Editing a helical minibinder against a Chryseobacterium glycine zipper protein

The target, a glycine zipper domain-containing protein or possibly one domain of it: MYKTSIKILGLAVLLNFSSCTSDENVVTTENVSTNKISTSDLKLLLKNYNNNFKSTNINQDPTSKKKWWQIVGQVAAVASGDAGGAAGMVWVAQGVAGAVGAATAGAGWAVVSGGAAVIGAVGGSYAAYCSTGGHCRGTFNNTNPEGASVIYDFPREFDHLENVGVFHNAGLQAIYMDGNNINELDWANSNIPNLNSSDFQKIYNSPDFKKGAELIKTISAEYKNSNYDVQALLKAYKDNGLINANCHDILSLYFDATKKSQNFEDYNNITEYYVNQVSNSNLTDIEKESLLSAFSVSIQSFYYWLNMES

The starting minibinder, 68 residues long: MKLSEEERREMMRQIFQIFNEQWNALEEARRNGMDEREFRRRRRELFRMLFEALFEFRRFVEELEEEE

Folding the sequences together gives this model.
């Protein structure tokens, strides 16, 4: 009898015991905005936001905390690689789906794009977790349950992407506990809900999908070797067809902003702003899917790696 | 008394299998008309419980290794 198995089963029973919770009779269907921001206005708006952003950490003591800003900046740079991986793999999946006759819209595509984003996010993490002491096992004090509280509400058509960052963190935790013996594609295929769908399996079995996943890991390794040069990272993604010009430009603005974060609250405020403006824009569905996946991963990855240092 | 890599892999598989069962039940409730606010609340709780299970498993593994 395994004590840990009993605790896990007890946890599952508690979840099935969901008590009645809401006496609130609130129906909120505010379909408010039909005035979507054009792509050029979006880029200008984000640039102005970046230029006017003020950190919430104004009164921080600068004494022995000088190294804190360096740690936050390094974690932000690592998170940018993870986020880029998610963004890129969505584009890989769209291209492969067209080639193998899998869905590129609707419910079938929702499964595919979500699974691909998780795979790319974990692949984008490759250099970070394999470089910690020469082992691909990290020691964490905390895969903090509160990480799940940072799930942004996406528009209904993209709500399948809200959880990509949480699945990224779960995948890194699971892979670290297994060491180097399972890759991100096989892990996701076995563990992410509903990837047994016909549409995802056509893509998962494609050599081009596997090549895309390997390319993301190669770019992640080069990103580390360039000392986290975000512009080189995004150029490599764009040059390899892993993102288009609009995604490149918006990710460049986003990573430039998050790199200047002084704490988690700054990072979260920036990311939430970008989620809201991209969601309310005239970008194409694939552009939104790529960017929203990247933002979901970015906040969760920042949380994950920031807690690894304790 | 270290767990073998195969034993750790199997315990992690069991954690995710339970999570997937609960995830599918919650998605079915959504399709059957569960309130969206309640769905999102229960989904966050499900993720919180997943990470608690992962955290407790990690501590268990580390405690065994420290006893060595």

The binder's two helices lay across a largely helical site. Its middle offered the nonpolar target residues V166, F167, A170, A174, W187 and P193, with the acidic D153, D159 and E162 to one side and the target's N-terminal segment alongside. All structures here were predicted, and every binding outcome was computed from them rather than measured. Each mutant was built on the reference, the best design up to that point.

1. R30L replaced an arginine in helix 1 that formed a salt bridge with the target's D159. The variant was set against the reference, and its predicted binding was found to be far inferior. It could not be placed reliably on the target. A purely nonpolar side chain may have been a poor neighbor for this charged patch.

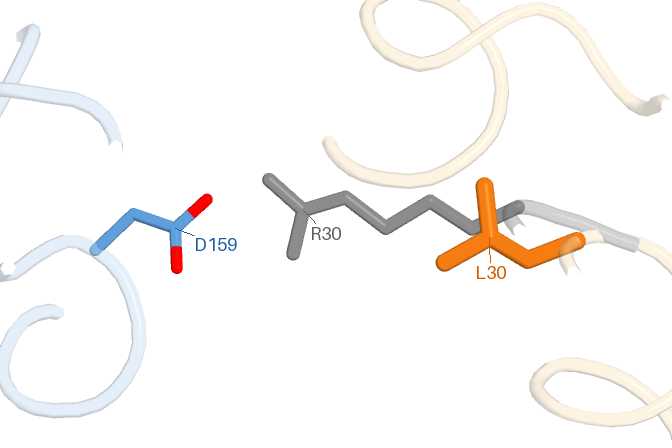
R30L near the target's D159, with the old side chain gray, the new one orange and target residues blue. In every panel, a dashed line is a polar contact in that particular model; the text goes by what most predictions agree on, which may be fewer bonds.

2. L46R changed a helix 2 leucine with no stable contact to the target. Versus the reference, it was predicted to bind worse. The arginine found no partner either, but the binder shifted, and its N24 and R43 lost hydrogen bonds to the target's N194 and N163. The harm appeared to be indirect.

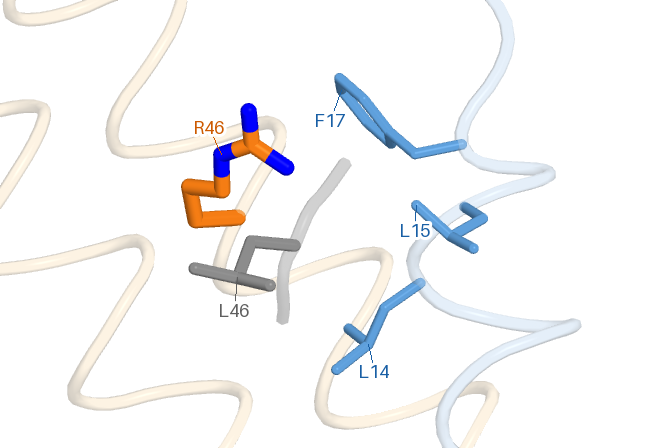
L46R with the target's L14, L15 and F17.

3. E38A/F51V altered two helix 2 residues: E38 had no lasting target contact, while F51 lay against the target's T143, P145, V166, N169 and A170. Modelled binding was diminished. V51 reached only A148 and V166, and the binder moved, loosening contacts along helix 1 while gaining others. Valine probably underfilled the ring's space, though the two edits were not separated.

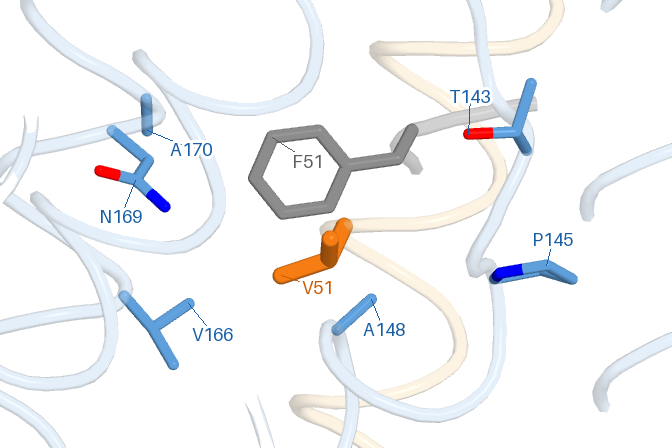
F51V among the target's T143, P145, A148, V166, N169 and A170.

4. E36Y replaced a helix 2 glutamate that did not consistently touch the target. What it produced was tighter predicted binding, and it became the reference. In a shifted pose, Y36 rested against the target's R156 and D159 and hydrogen-bonded to D159. Tyrosine likely suited this spot by offering a flat ring and a hydroxyl while removing a negative charge near an acidic surface.

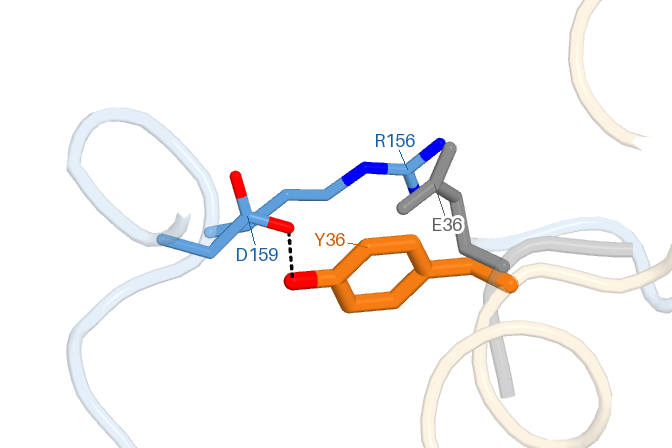
E36Y beside the target's R156 and D159.

5. F16L/L26W changed two helix 1 residues: F16 nestled among the target's A170, A174, W187 and N191, and L26 touched the target's F17. Set against the reference, the variant was far inferior in computed binding. No dependable placement emerged. Leucine may have left a cavity, tryptophan may have crowded its neighbors, or both.

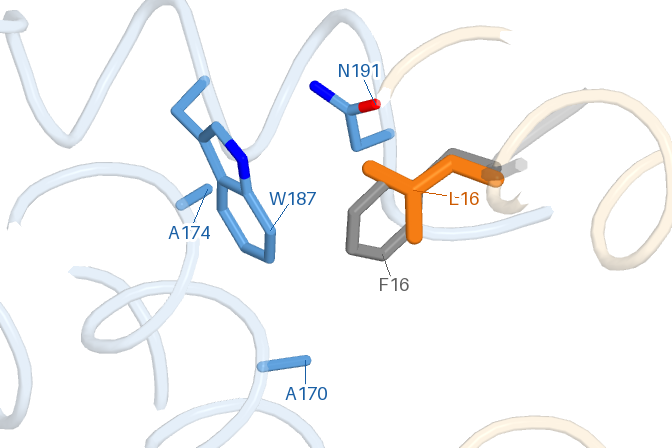
F16L with the target's A170, A174, W187 and N191.

6. N20Q lengthened a helix 1 asparagine that hydrogen-bonded to the backbone of the target's N191 and touched P193. Versus the reference, it was expected to bind about equally well, and N20 stayed. Q20 bonded to the backbone of the target's S190 and leaned on N191, apparently trading one amide interaction for another.

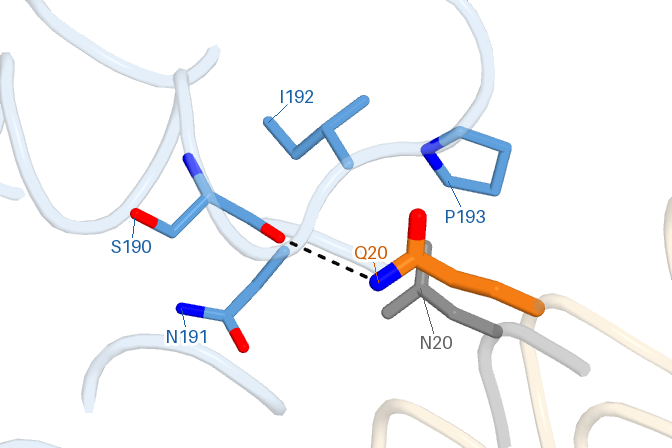
N20Q beside the target's S190, N191, I192 and P193.

7. F57H swapped a helix 2 ring that contacted the target's M177. Predicted binding was enhanced, and this mutant became the reference. H57 kept M177 and also met the target's Y2 as the pose shifted, although the binder's R9 lost a salt bridge to the target's D178. A smaller, more polar ring may have fitted better beside the tyrosine.

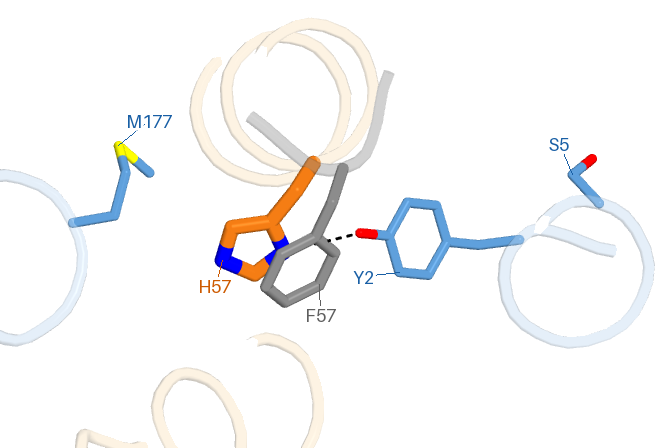
F57H with the target's Y2, S5 and M177.

8. R42P replaced a helix 2 arginine that hydrogen-bonded to the backbone of the target's N16 and lay against F17 and C20. What it produced was far weaker predicted binding. The model could not settle on a bound arrangement. Proline lacks the backbone NH that a helix relies on, so it probably distorted helix 2.

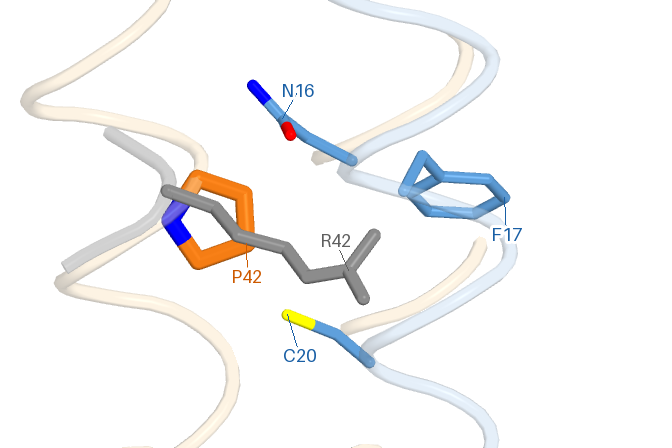
R42P near the target's N16, F17 and C20.

9. M1K changed the binder's first residue, which sat in a loop without regular target contact. Its computed binding was indistinguishable from that of the reference, and the edit was dropped. The lysine also stayed clear of the target, consistent with a position outside the interface.

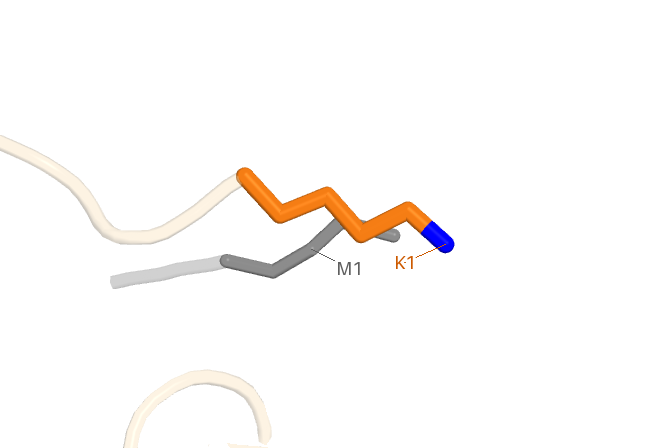
M1K, with the old binder laid onto the new pose and no target residue close enough to draw.

10. M12F/I18V edited helix 1, where M12 contacted the target's A174, M177 and D178, and I18 grazed I6 and G10. Versus the reference, the pair was predicted to bind far worse. F12 kept A174 and M177, and V18 met the target's I8. Despite some gains elsewhere, the binder's R48 and E52 lost the target's P145, and its L54 lost A170. A rigid ring replacing flexible methionine may have unseated helix 2, but neither edit was tested alone.

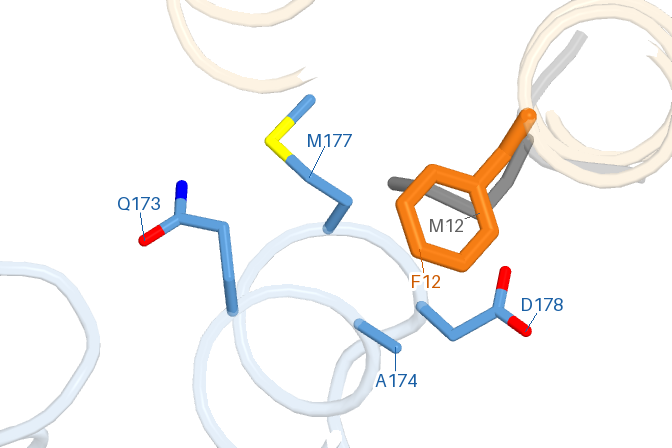
M12F with the target's Q173, A174, M177 and D178.

11. F55L replaced a helix 2 ring resting on the target's P145. Modelled binding was essentially preserved, and the reference stood. L55 only brushed the target's T143, suggesting that the ring's contact had contributed little.

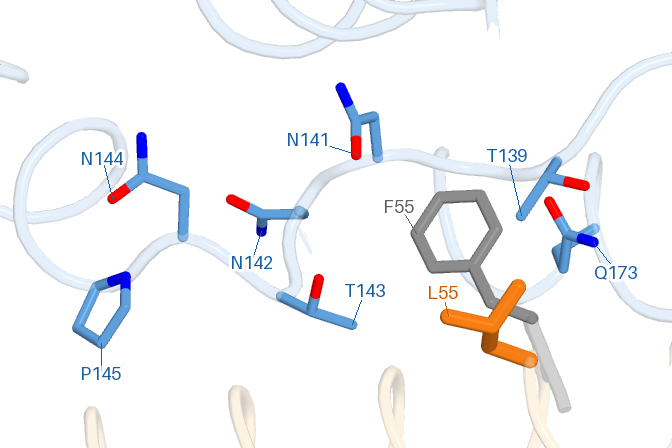
F55L beside the target's T139, N141 to P145, and Q173.

12. H57L replaced the recently added histidine, which touched the target's Y2 and M177. What it produced was weaker predicted binding. L57 kept only M177, and the pose shifted. The binder's R9 regained its salt bridge, but its N24 and E52 lost the target's N194 and P145. Like phenylalanine, leucine missed Y2, hinting that nonpolar bulk alone was not the best fit here.

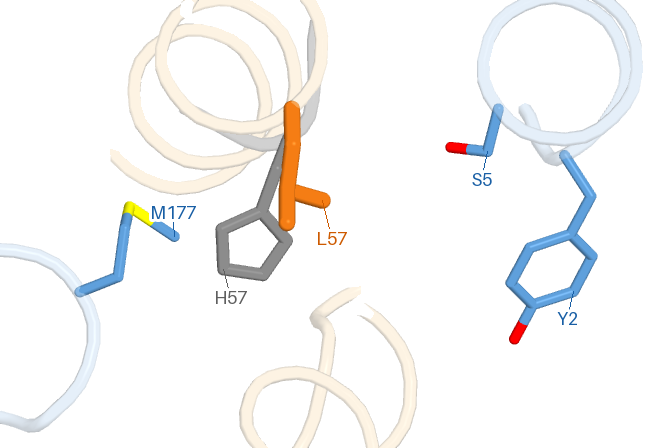
H57L with the target's Y2, S5 and M177.

13. N32D/R44H changed N32 in helix 1, which had no persistent target contact, and R44 in helix 2, which touched the target's S149 and formed a salt bridge with D153. Set against the reference, the variant was superior in predicted binding and took its place. D32 remained unengaged, while H44 lay against the target's I151 and hydrogen-bonded to D153. The binder's F51 gained the target's S149, though its R40 and R43 lost salt bridges to D159. Histidine's compact fit may have helped, but the gain belonged to the pair.

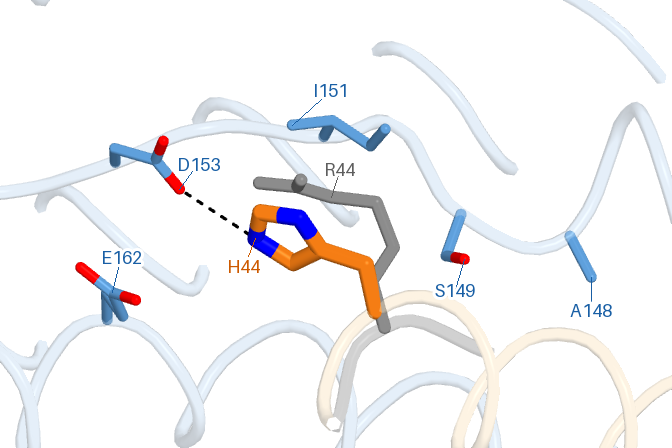
R44H among the target's A148, S149, I151, D153 and E162.

14. R42G removed the arginine side chain at a position hydrogen-bonded to the backbone of the target's N16. Versus the reference, it was predicted to bind about equally well, and was not kept. G42 made no lasting contact, and the binder's R43 lost hold of the target's E162 and N163. The contacts did not explain the tie, but it suggested that proline's earlier cost came from the backbone rather than the missing arginine.

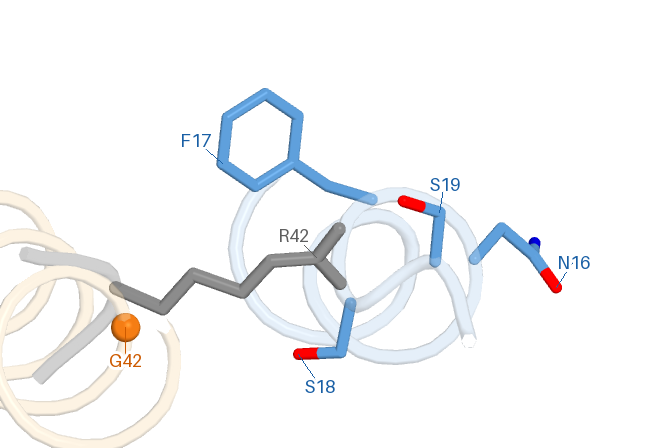
R42G near the target's N16, F17, S18 and S19.

15. F16E/E21A changed helix 1 at F16, which contacted the target's A174, W187 and N191, and at E21, which had no consistent partner. Computed binding was greatly diminished, with no trustworthy pose. A carboxylate in a largely nonpolar pocket was the likelier cause, though E21A could not be ruled out.

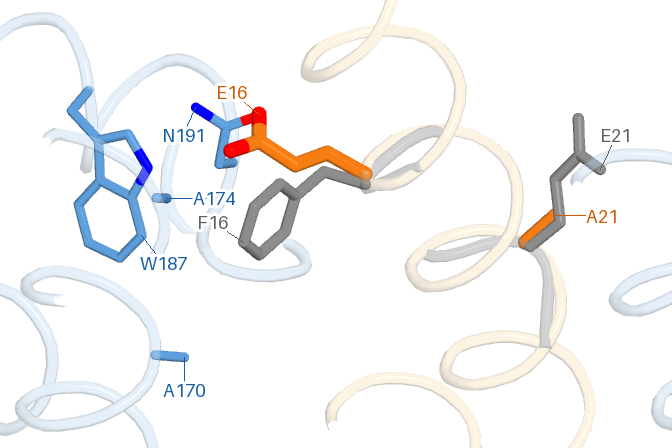
F16E/E21A laid onto the earlier design's pose, with the target's A170, A174, W187 and N191.

16. R30H replaced the arginine that paired with the target's D159 but also sat near the like-charged R156. What it produced was practically unaltered predicted binding, so R30 stayed. H30 just brushed R156, while the binder's R40 and R43 picked up salt bridges to D159. The R30 bridge therefore seemed replaceable. Histidine's polarity, or the edits gained since, might explain why it fared differently from leucine.

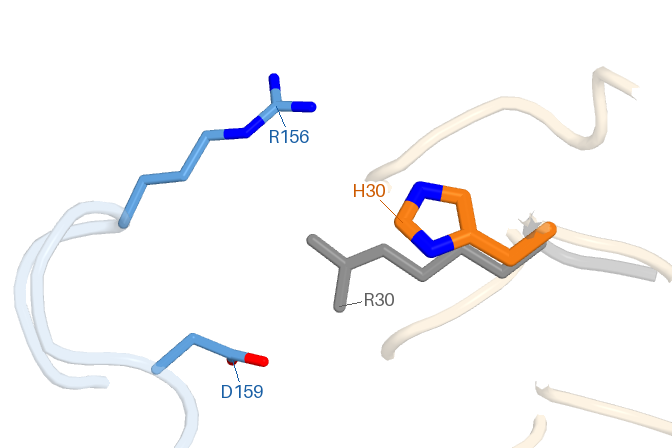
R30H beside the target's R156 and D159.

The best design carried N32D/E36Y/R44H/F57H and was predicted to bind far better than the start, with a confidently modelled interface.

Its sequence: MKLSEEERREMMRQIFQIFNEQWNALEEARRDGMDYREFRRRRHELFRMLFEALFEHRRFVEELEEEE

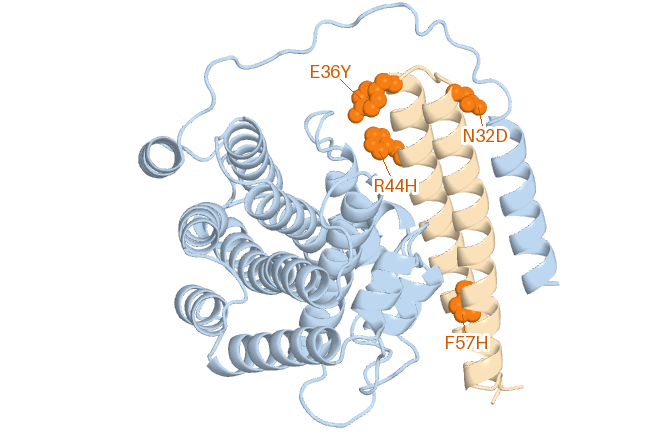
The final complex, with the target pale blue, the binder pale orange and side chains that differ from the start as orange spheres.

For this target, the predictions favored a large nonpolar center: binder F16 against the target's A174 and W187, and binder F51 against P145, V166 and A170. The evidence for both came from paired edits. The binder's F19, W23 and F47 covered the target's F167 but were never varied.

Around that center, the predictions favored polar side chains. Tyrosine at binder position 36 met the target's R156 and D159, histidine at 44 (introduced with D32) met I151 and D153, and the binder's R40 and R43 paired with the acidic patch. Histidine was preferred at 57, although it showed no steady contact in the final model, where the binder's F60 touched the target's Y2. Binder position 20 accepted either amide, 30 arginine or histidine, and 55 phenylalanine or leucine.

The changes to avoid, by these predictions, were proline at binder position 42, leucine at 30 or 57, arginine at 46 and the M12F/I18V pair, along with, more tentatively, shrinking F16 or F51 or putting a charge at 16.